# Replacements in a nanobody against a plasmid stabilization protein

The target was a bacterial plasmid stabilization protein, possibly a single domain of it. Its site comprised the end of a helix, the loop that follows, and neighboring strands with their connecting turn.

Target sequence: MDKVAKALKKFSAGEQSKIKKLLIRLKTGVLKDLDLKKLKGYDDIFRVRKGKIRILYKVNENNEIYILAIERRSDNIYNLK

Starting nanobody (VHH, 118 residues): EVQLVESGGGVVQPGGSLRLSCAASGFTFSRYYMYWYRQAAGIERELIATISPNGYTYYVDSVKGRFTISRDNSENTMYLQMNSLRAEDTGLYYCARAEINAPEPDYWGQGTLVTVSS

Predicted structure:
């Protein structure tokens, strides 16, 4: 199962639409006005937030983006293990 | 030094086509996101299309289906094929580049003028 598809299952249809739009923006470099931050201690891991949604991703040496996590601010630490 | 040089602008009738080119030098072209912006008189520059280092593309709604962005990494050149041109497409067309994960472009070309009129 695609890691992104699995992560999306815990989100409402409206949230899924917002996440999909954000993922497209990340892949295509449409980053203006995004809350984007490089993670402390990592050269290649970044976080983007929009509303209560946070996406953690890695950029590899071939400039490909790998989604590491998709989270909601009102976290449940027992989500997806 | 980083340089971006646009070409291919001109005067064309509505419904016509133009192909813009952006010749890049002074950097490793294949590693950068590349962008086309346009600026009509009295309006801020607006993004119209992007292309990622590995060829992933994005278009704003007003040009989707009419414009095609492409790149040739062996020639350090980006292109914009513009079809079905309309009067509202008139403006200066700029190419731009950005670092990976940068929120805004860091280098811009001089612009090439596209005029769509009968």
């Amino acid at each position: 199962m695609d890691k992104v598809a699995k992560a999306l299952k815990k989100f409402s249809a409206g949230e899924q639409s917002k996440i999909k739009k954000l993922l497209i923006r990340l892949k295509t470099g449409v980053l203006k006005d995004l809350d984007l931050k490089k993670l402390k201690g990592y050269d290649d891991i970044f976080r983007v937030r929009k509303g209560k949604i946070r996406i953690l991703y890695k950029v590899n040496e071939n400039n490909e983006i790998y989604i590491l996590a998709i989270e909601r601010r009102s976290d449940n630490i027992y989500n997806l293990k | 030094e980083v340089q971006l040089v646009e070409s291919g602008g001109g005067v064309v009738q509505p419904g016509g086509s133009l192909r813009l080119s952006c010749a890049a030098s002074g950097f490793t072209f294949s590693r950068y996101y590349m962008y086309w912006y346009r600026q009509a008189a009295g309006i801020e520059r607006e993004l119209i299309a992007t292309i990622s280092p590995n060829g992933y593309t994005y278009y704003v709604d007003s040009v989707k289906g009419r414009f095609t962005i492409s790149r040739d990494n062996s020639e350090n050149t980006m292109y914009l094929q513009m079809n079905s041109l309309r009067a509202e497409d008139t403006g200066l067309y700029y190419c731009a580049r950005a670092e990976i994960n940068a929120p805004e472009p860091d280098y811009w070309g001089q612009g090439t003028l596209v005029t769509v009129s009968s």

All structures and outcomes were computed, and none was confirmed by experiment. Numbering is sequential along each chain and follows no antibody scheme. Each mutant was made from the best design so far, called the parent sequence, and all replacements were in the binder.

## Mutant 1

In p.Pro53Arg/p.Pro103Lys, CDR2 lost a proline resting on target Asn63, and CDR3 one grazing target Leu31 and Lys32. With this pair, the binder was predicted to grip worse. No reliable pose emerged; the prolines may have helped shape their loops.

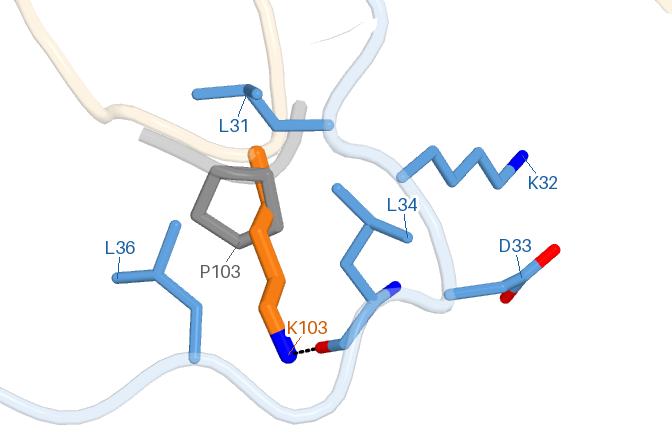
Replacement p.Pro103Lys near target Leu31 and Lys32, with the old side chain gray, the new one orange and target residues blue. Dashes in these pictures mark polar contacts in a single prediction; only those that persist from model to model count as bonds in the text.

## Mutant 2

Before p.Tyr58Lys/p.Glu104Phe, the tyrosine lay against target Thr28 and Val30, and the glutamate brushed target Lys32. This variant was a far weaker predicted binder than the parent sequence. Its placement was uncertain, leaving the cause unresolved.

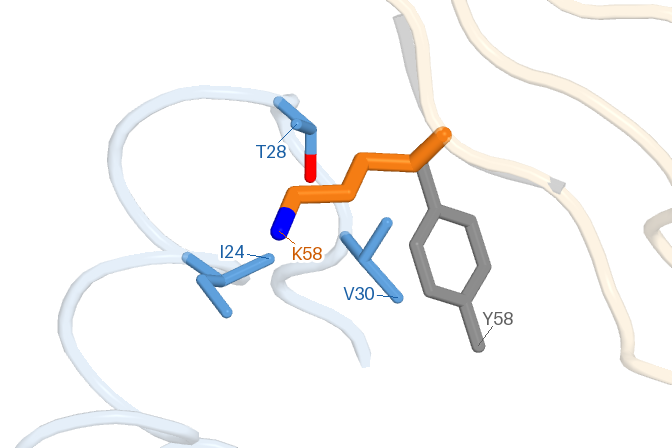
Replacement p.Tyr58Lys, laid onto the earlier pose, near target Ile24, Thr28 and Val30.

## Mutant 3

Replacement p.Ile100Val shortened a CDR3 side chain touching target Val59 and Asn63. In the model, it appeared to improve binding, and the mutant became the parent sequence. Valine kept both contacts, so they did not explain the gain; perhaps the smaller group fitted more easily.

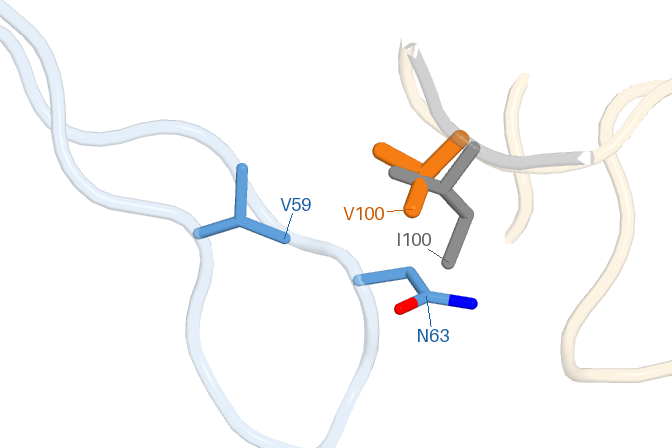
Replacement p.Ile100Val beside target Val59 and Asn63.

## Mutant 4

Next came p.Tyr33Glu/p.Ser52Asn/p.Asn101Ser. CDR1 Tyr33 had hydrogen-bonded to the target's Lys27 backbone and covered its Thr28 and Gly29, while CDR2 Ser52 grazed that lysine. CDR3 Asn101 had contacted target Phe46 and hydrogen-bonded to target Tyr57. Computed binding was weaker than for the parent sequence.

The binder docked differently: Glu33 formed a salt bridge with target Lys58 but approached the like-charged target Asp44, Asn52 bonded to the target's Gly41 backbone, and Ser101 made little contact. Losing the original anchors may have prompted the move.

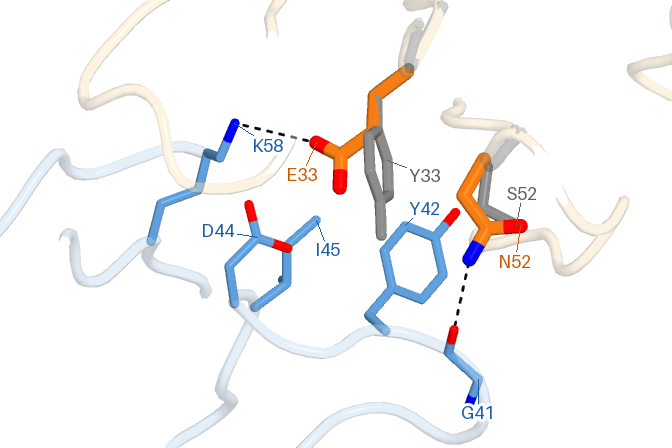
Replacements p.Tyr33Glu/p.Ser52Asn, with the old binder laid onto the new pose, near target Gly41, Tyr42, Asp44 and Lys58.

## Mutant 5

In p.Thr50Gln/p.Pro103Trp, the CDR2 threonine had hydrogen-bonded to the target's Thr28 backbone, and the proline had made only glancing contact. With these replacements, the modelled grip was far worse. No dependable pose resulted, possibly because the larger side chains lacked room.

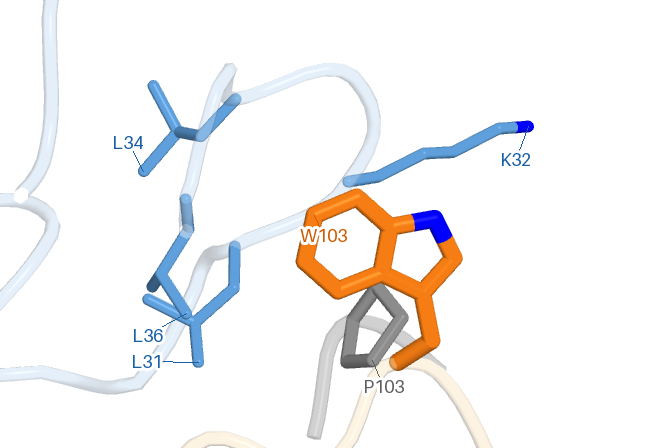
Replacement p.Pro103Trp near target Leu31, Lys32, Leu34 and Leu36.

## Mutant 6

Replacements p.Tyr33Phe/p.Ser52Arg removed the hydroxyl bonded to the target's Lys27 backbone and enlarged the serine beside that lysine. The variant was predicted to be a far weaker binder and could not be placed reliably. Arginine's bulk and positive charge near a lysine were plausible causes, though neither replacement was isolated.

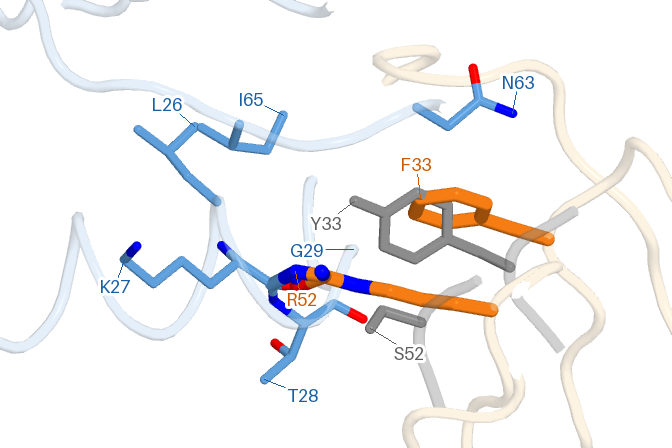
Replacements p.Tyr33Phe/p.Ser52Arg near target Lys27, Thr28 and Gly29.

## Mutant 7

In p.Val100Asn/p.Asn101Phe, the valine had met target Val59 and Asn63, and the asparagine target Phe46 and Tyr57. The model suggested poorer binding, with no trustworthy pose. Reversing the nonpolar and polar positions probably suited neither the target's Val59 nor its Tyr57 hydroxyl.

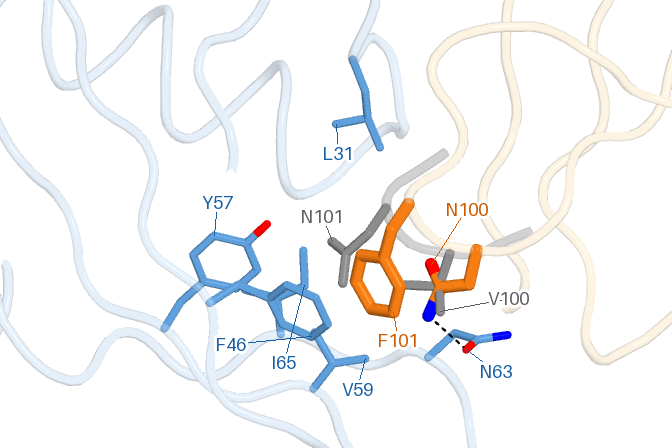
Replacements p.Val100Asn/p.Asn101Phe near target Phe46, Tyr57, Val59 and Asn63.

## Mutant 8

Replacements p.Thr50Ala/p.Asn54Gln changed CDR2 residues that had bonded to the target's Thr28 backbone and leaned on its Glu64, respectively. On evaluation, predicted binding was far stronger, and both were carried forward.

Ala50 only brushed target Thr28 and Val30, while the longer Gln54 kept the Glu64 contact and hydrogen-bonded to the target's Asn62 backbone. Binder Arg31 gained a bond to the target's Glu61 backbone, and binder Tyr33 switched backbone partners from target Lys27 to Asn63. Less bulk and more reach may together have improved the seating.

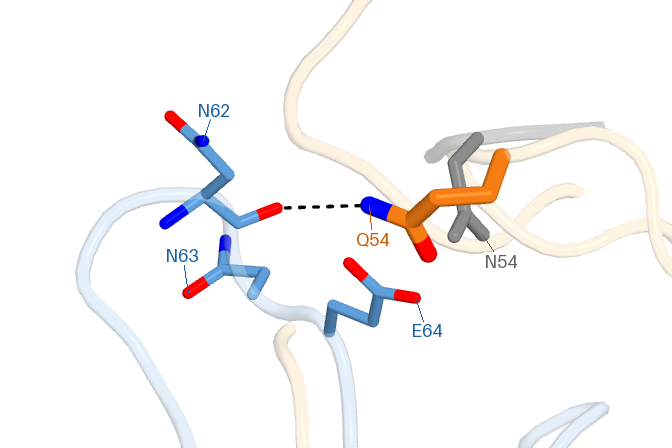
Replacement p.Asn54Gln beside target Asn62, Asn63 and Glu64.

## Mutant 9

Before p.Tyr33Phe/p.Ser52Gly/p.Ala102Ser, the tyrosine covered target Thr28 and Gly29 and bonded to target Asn63. The serine grazed target Lys27 and Thr28, and the CDR3 alanine target Leu31. With all three, the binder was expected to grip better and became the parent sequence.

Phe33 packed across target Lys27 to Gly29, while Gly52 and Ser102 touched only lightly. Binder Gln54 moved its hydrogen bond to the target's Ile65 backbone. Binder Arg31 traded its bond to target Glu61 for packing against target Asn62, and binder Pro53 met target Asn63. Trimming positions 33 and 52 may have allowed a closer approach.

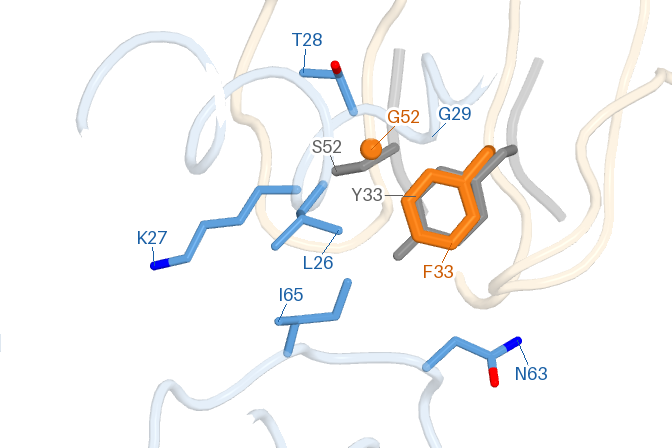
Replacements p.Tyr33Phe/p.Ser52Gly near target Lys27, Thr28, Gly29 and Asn63.

## Mutant 10

Replacements p.Gly52Ser/p.Gln54Asn/p.Val100Ile restored starting residues at positions facing target Lys27, Ile65 and Val59, respectively. This variant was a far weaker binder in the prediction. Ile100 reached target Ile65, but Asn54 lost its hold there, and binder Arg31, Phe33 and Pro53 each lost packing. Small size changes seemed to unsettle the wider interface.

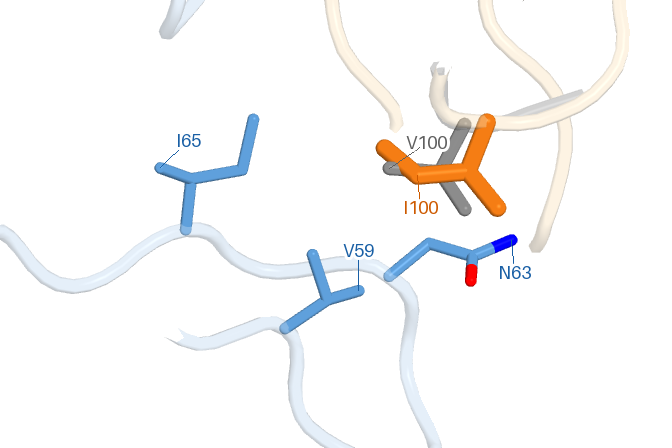
Replacement p.Val100Ile beside target Val59, Asn63 and Ile65.

## Mutant 11

Replacement p.Pro53Val exchanged the ring resting on target Asn63. In the model, binding appeared about the same, so the parent sequence stayed. Valine touched target Asn63 and Glu64, and binder Phe33 and Val100 reached target Ile65. Another compact nonpolar residue seemed acceptable, but extra contacts brought no clear gain.

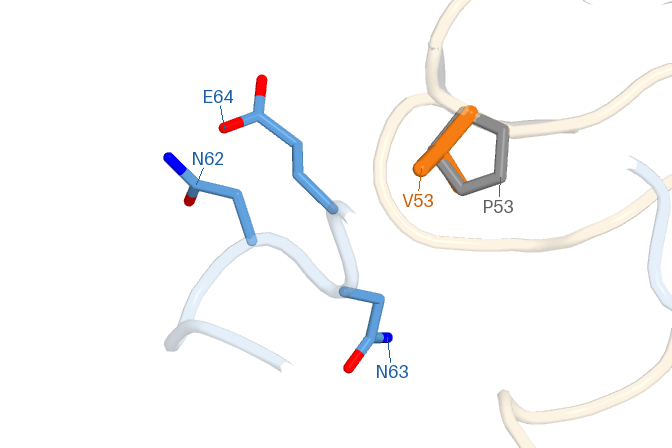
Replacement p.Pro53Val beside target Asn62, Asn63 and Glu64.

## Mutant 12

In p.Gly52Ser/p.Tyr56Phe/p.Val100Ile, the glycine had grazed target Lys27, the CDR2 tyrosine had packed against and hydrogen-bonded to it, and the valine had met target Val59 and Asn63. Computed binding fell far below that of the parent sequence. Phe56, lacking the hydroxyl, kept only faint contact. The packing losses at binder positions 31, 33 and 53 matched mutant 10, casting suspicion on the shared Ser52 and Ile100.

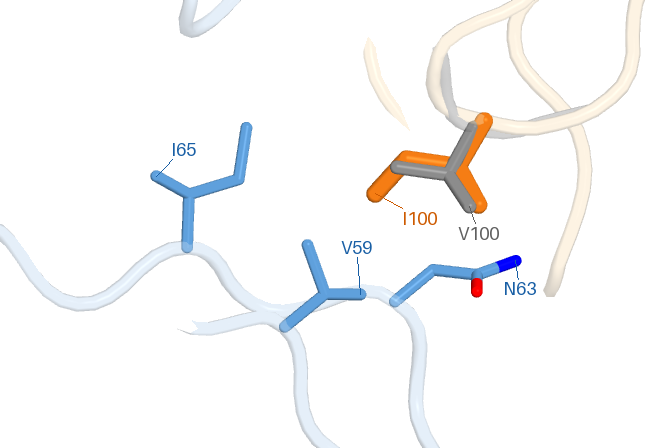
Replacement p.Val100Ile with target Val59, Asn63 and Ile65.

## Mutant 13

Replacement p.Val100Phe enlarged the residue on target Val59 and Asn63. With it, the predicted grip was worse. The ring added target Phe46, Tyr57 and Ile65 to its contacts, but binder Asn101 lost its packing and hydrogen bond with Tyr57. Phenylalanine probably displaced its neighbor.

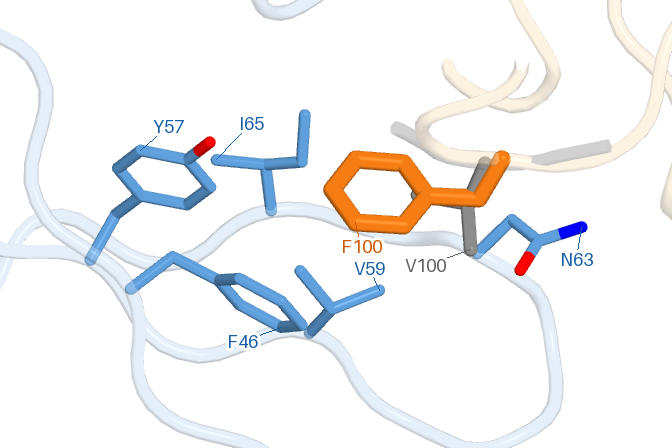
Replacement p.Val100Phe among target Phe46, Tyr57, Val59, Asn63 and Ile65.

## Mutant 14

Replacement p.Tyr58Asn removed a CDR2 ring lying on target Ile24, Thr28 and Val30. The variant was about equal to the parent sequence in modelled binding and was not kept. Asparagine retained those contacts and hydrogen-bonded to Thr28, perhaps offsetting its smaller surface.

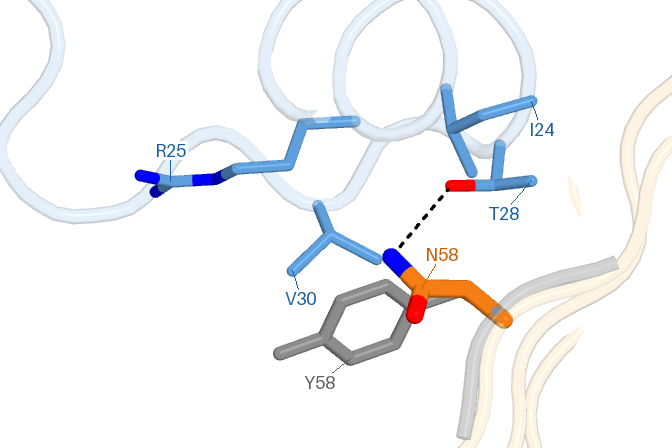
Replacement p.Tyr58Asn beside target Ile24, Thr28 and Val30.

## Mutant 15

Before p.Gln54Tyr, glutamine touched target Glu64 and Ile65 and bonded to the latter's backbone. In the model, the replacement appeared to weaken binding. Tyrosine bonded to the target's Asn62 backbone instead, and binder Arg31 and Pro53 lost packing. The rigid ring probably could not follow glutamine's path.

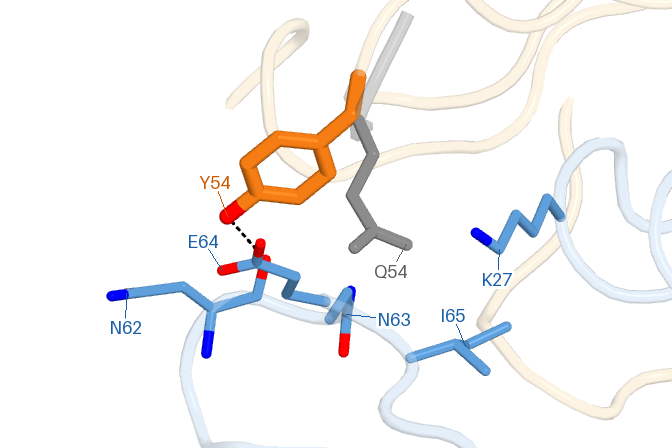
Replacement p.Gln54Tyr near target Asn62, Glu64 and Ile65.

## Mutant 16

Replacement p.Phe33Val removed the ring spanning target Lys27 to Gly29. The mutant was computed to bind more weakly. Valine reached only target Thr28, and new hydrogen bonds from CDR3 to target Asn63 apparently did not compensate for the lost flat surface.

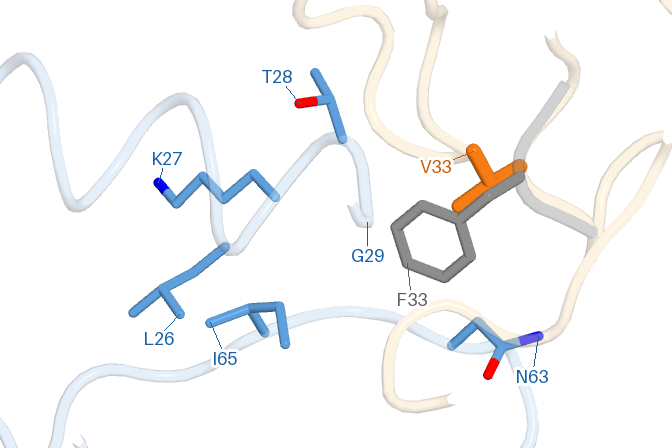
Replacement p.Phe33Val beside target Lys27, Thr28 and Gly29.

## Mutant 17

In p.Ala50Thr/p.Val100Tyr, the alanine had brushed target Thr28 and Val30, and the valine had rested on target Val59 and Asn63. With both, the expected grip was far worse. Thr50 bonded to the target's Thr28 backbone, and Tyr100 to its Leu26 backbone and Tyr57. However, binder Asn101 lost target Tyr57, and binder Tyr35 stopped packing against target Gly29, suggesting crowding as in mutant 13.

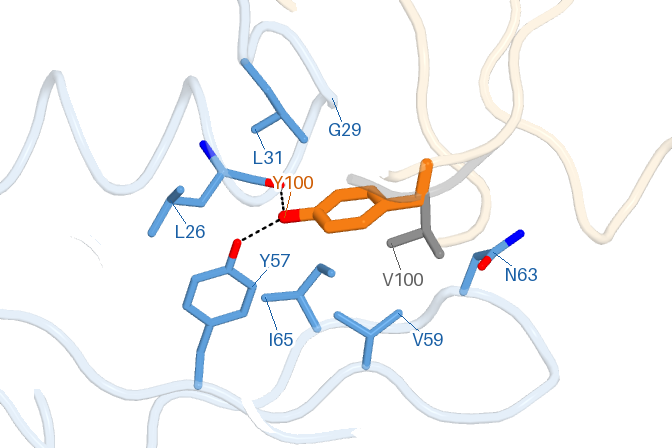
Replacement p.Val100Tyr among target Leu26, Gly29, Tyr57 and Val59.

## Mutant 18

Replacements p.Phe33Tyr/p.Gln54Asn/p.Val100Ile altered residues contacting the target's helix end, Ile65 and Val59, respectively. The variant was a far weaker predicted binder. Tyr33 kept the ring contacts and Ile100 added target Ile65, but Asn54 merely grazed target Glu64, and binder Arg31, Pro53 and Tyr58 each lost packing. The shorter amide may have contributed, as in mutant 10.

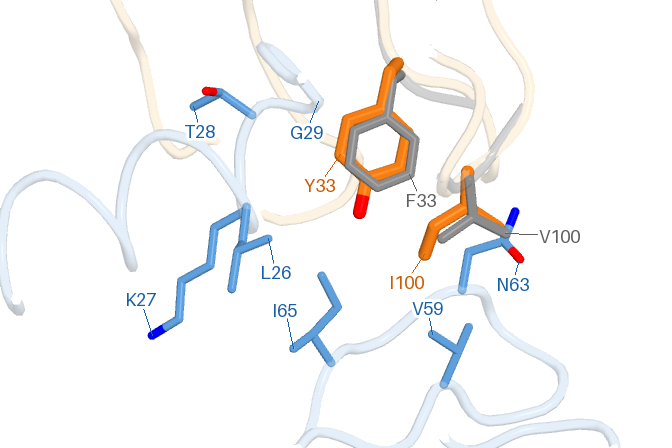
Replacements p.Phe33Tyr/p.Val100Ile near target Lys27, Thr28, Gly29, Val59 and Ile65.

## Mutant 19

Before p.Gly52Asn/p.Gln54Asn/p.Tyr56Ser, the glycine skimmed target Lys27 and Thr28, the glutamine held target Ile65, and the tyrosine bonded to target Lys27. The model indicated far poorer binding. Asn52 gained a bond to that lysine's backbone, but Asn54 and Ser56 scarcely reached the target, probably being too short.

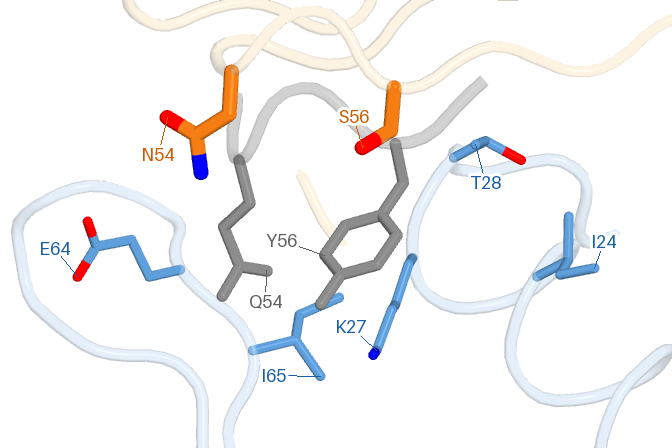
Replacements p.Gln54Asn/p.Tyr56Ser near target Lys27, Thr28, Glu64 and Ile65.

## Final design and the target's preferences

Mutant 9 was the best overall, with predicted binding far better than at the start. It carried p.Tyr33Phe/p.Thr50Ala/p.Ser52Gly/p.Asn54Gln/p.Ile100Val/p.Ala102Ser.

Final sequence: EVQLVESGGGVVQPGGSLRLSCAASGFTFSRYFMYWYRQAAGIERELIAAIGPQGYTYYVDSVKGRFTISRDNSENTMYLQMNSLRAEDTGLYYCARAEVNSPEPDYWGQGTLVTVSS

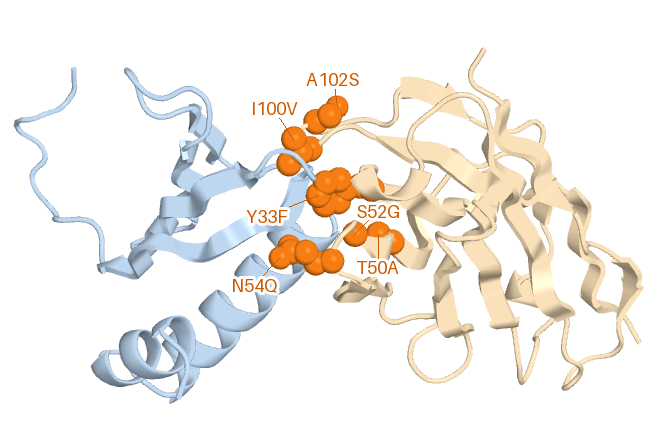
The final complex, with the target pale blue, the binder pale orange and side chains differing from the start as orange spheres.

At the target's helix end, the predictions favored an aromatic ring at binder position 33 and a tyrosine at 56 reaching target Lys27, supported by the unvaried binder Tyr35 and Leu47 on target Gly29 and Val30. They also favored very small residues at binder positions 50 and 52, although these and position 56 were changed only in combinations. Along the strands, they favored binder Gln54 bonding to the target's Ile65 backbone, a compact Val100 on target Val59, and Asn101 bonding to target Tyr57, with binder Arg31 against the turn. Binder positions 53 and 58 tolerated valine and asparagine, respectively.

The predictions disfavored aromatic bulk at binder positions 54 and 100, along with combinations that shortened Gln54 or introduced charge at 33, 52, 53 or 58. Added contacts tended not to help when they displaced those of neighboring residues.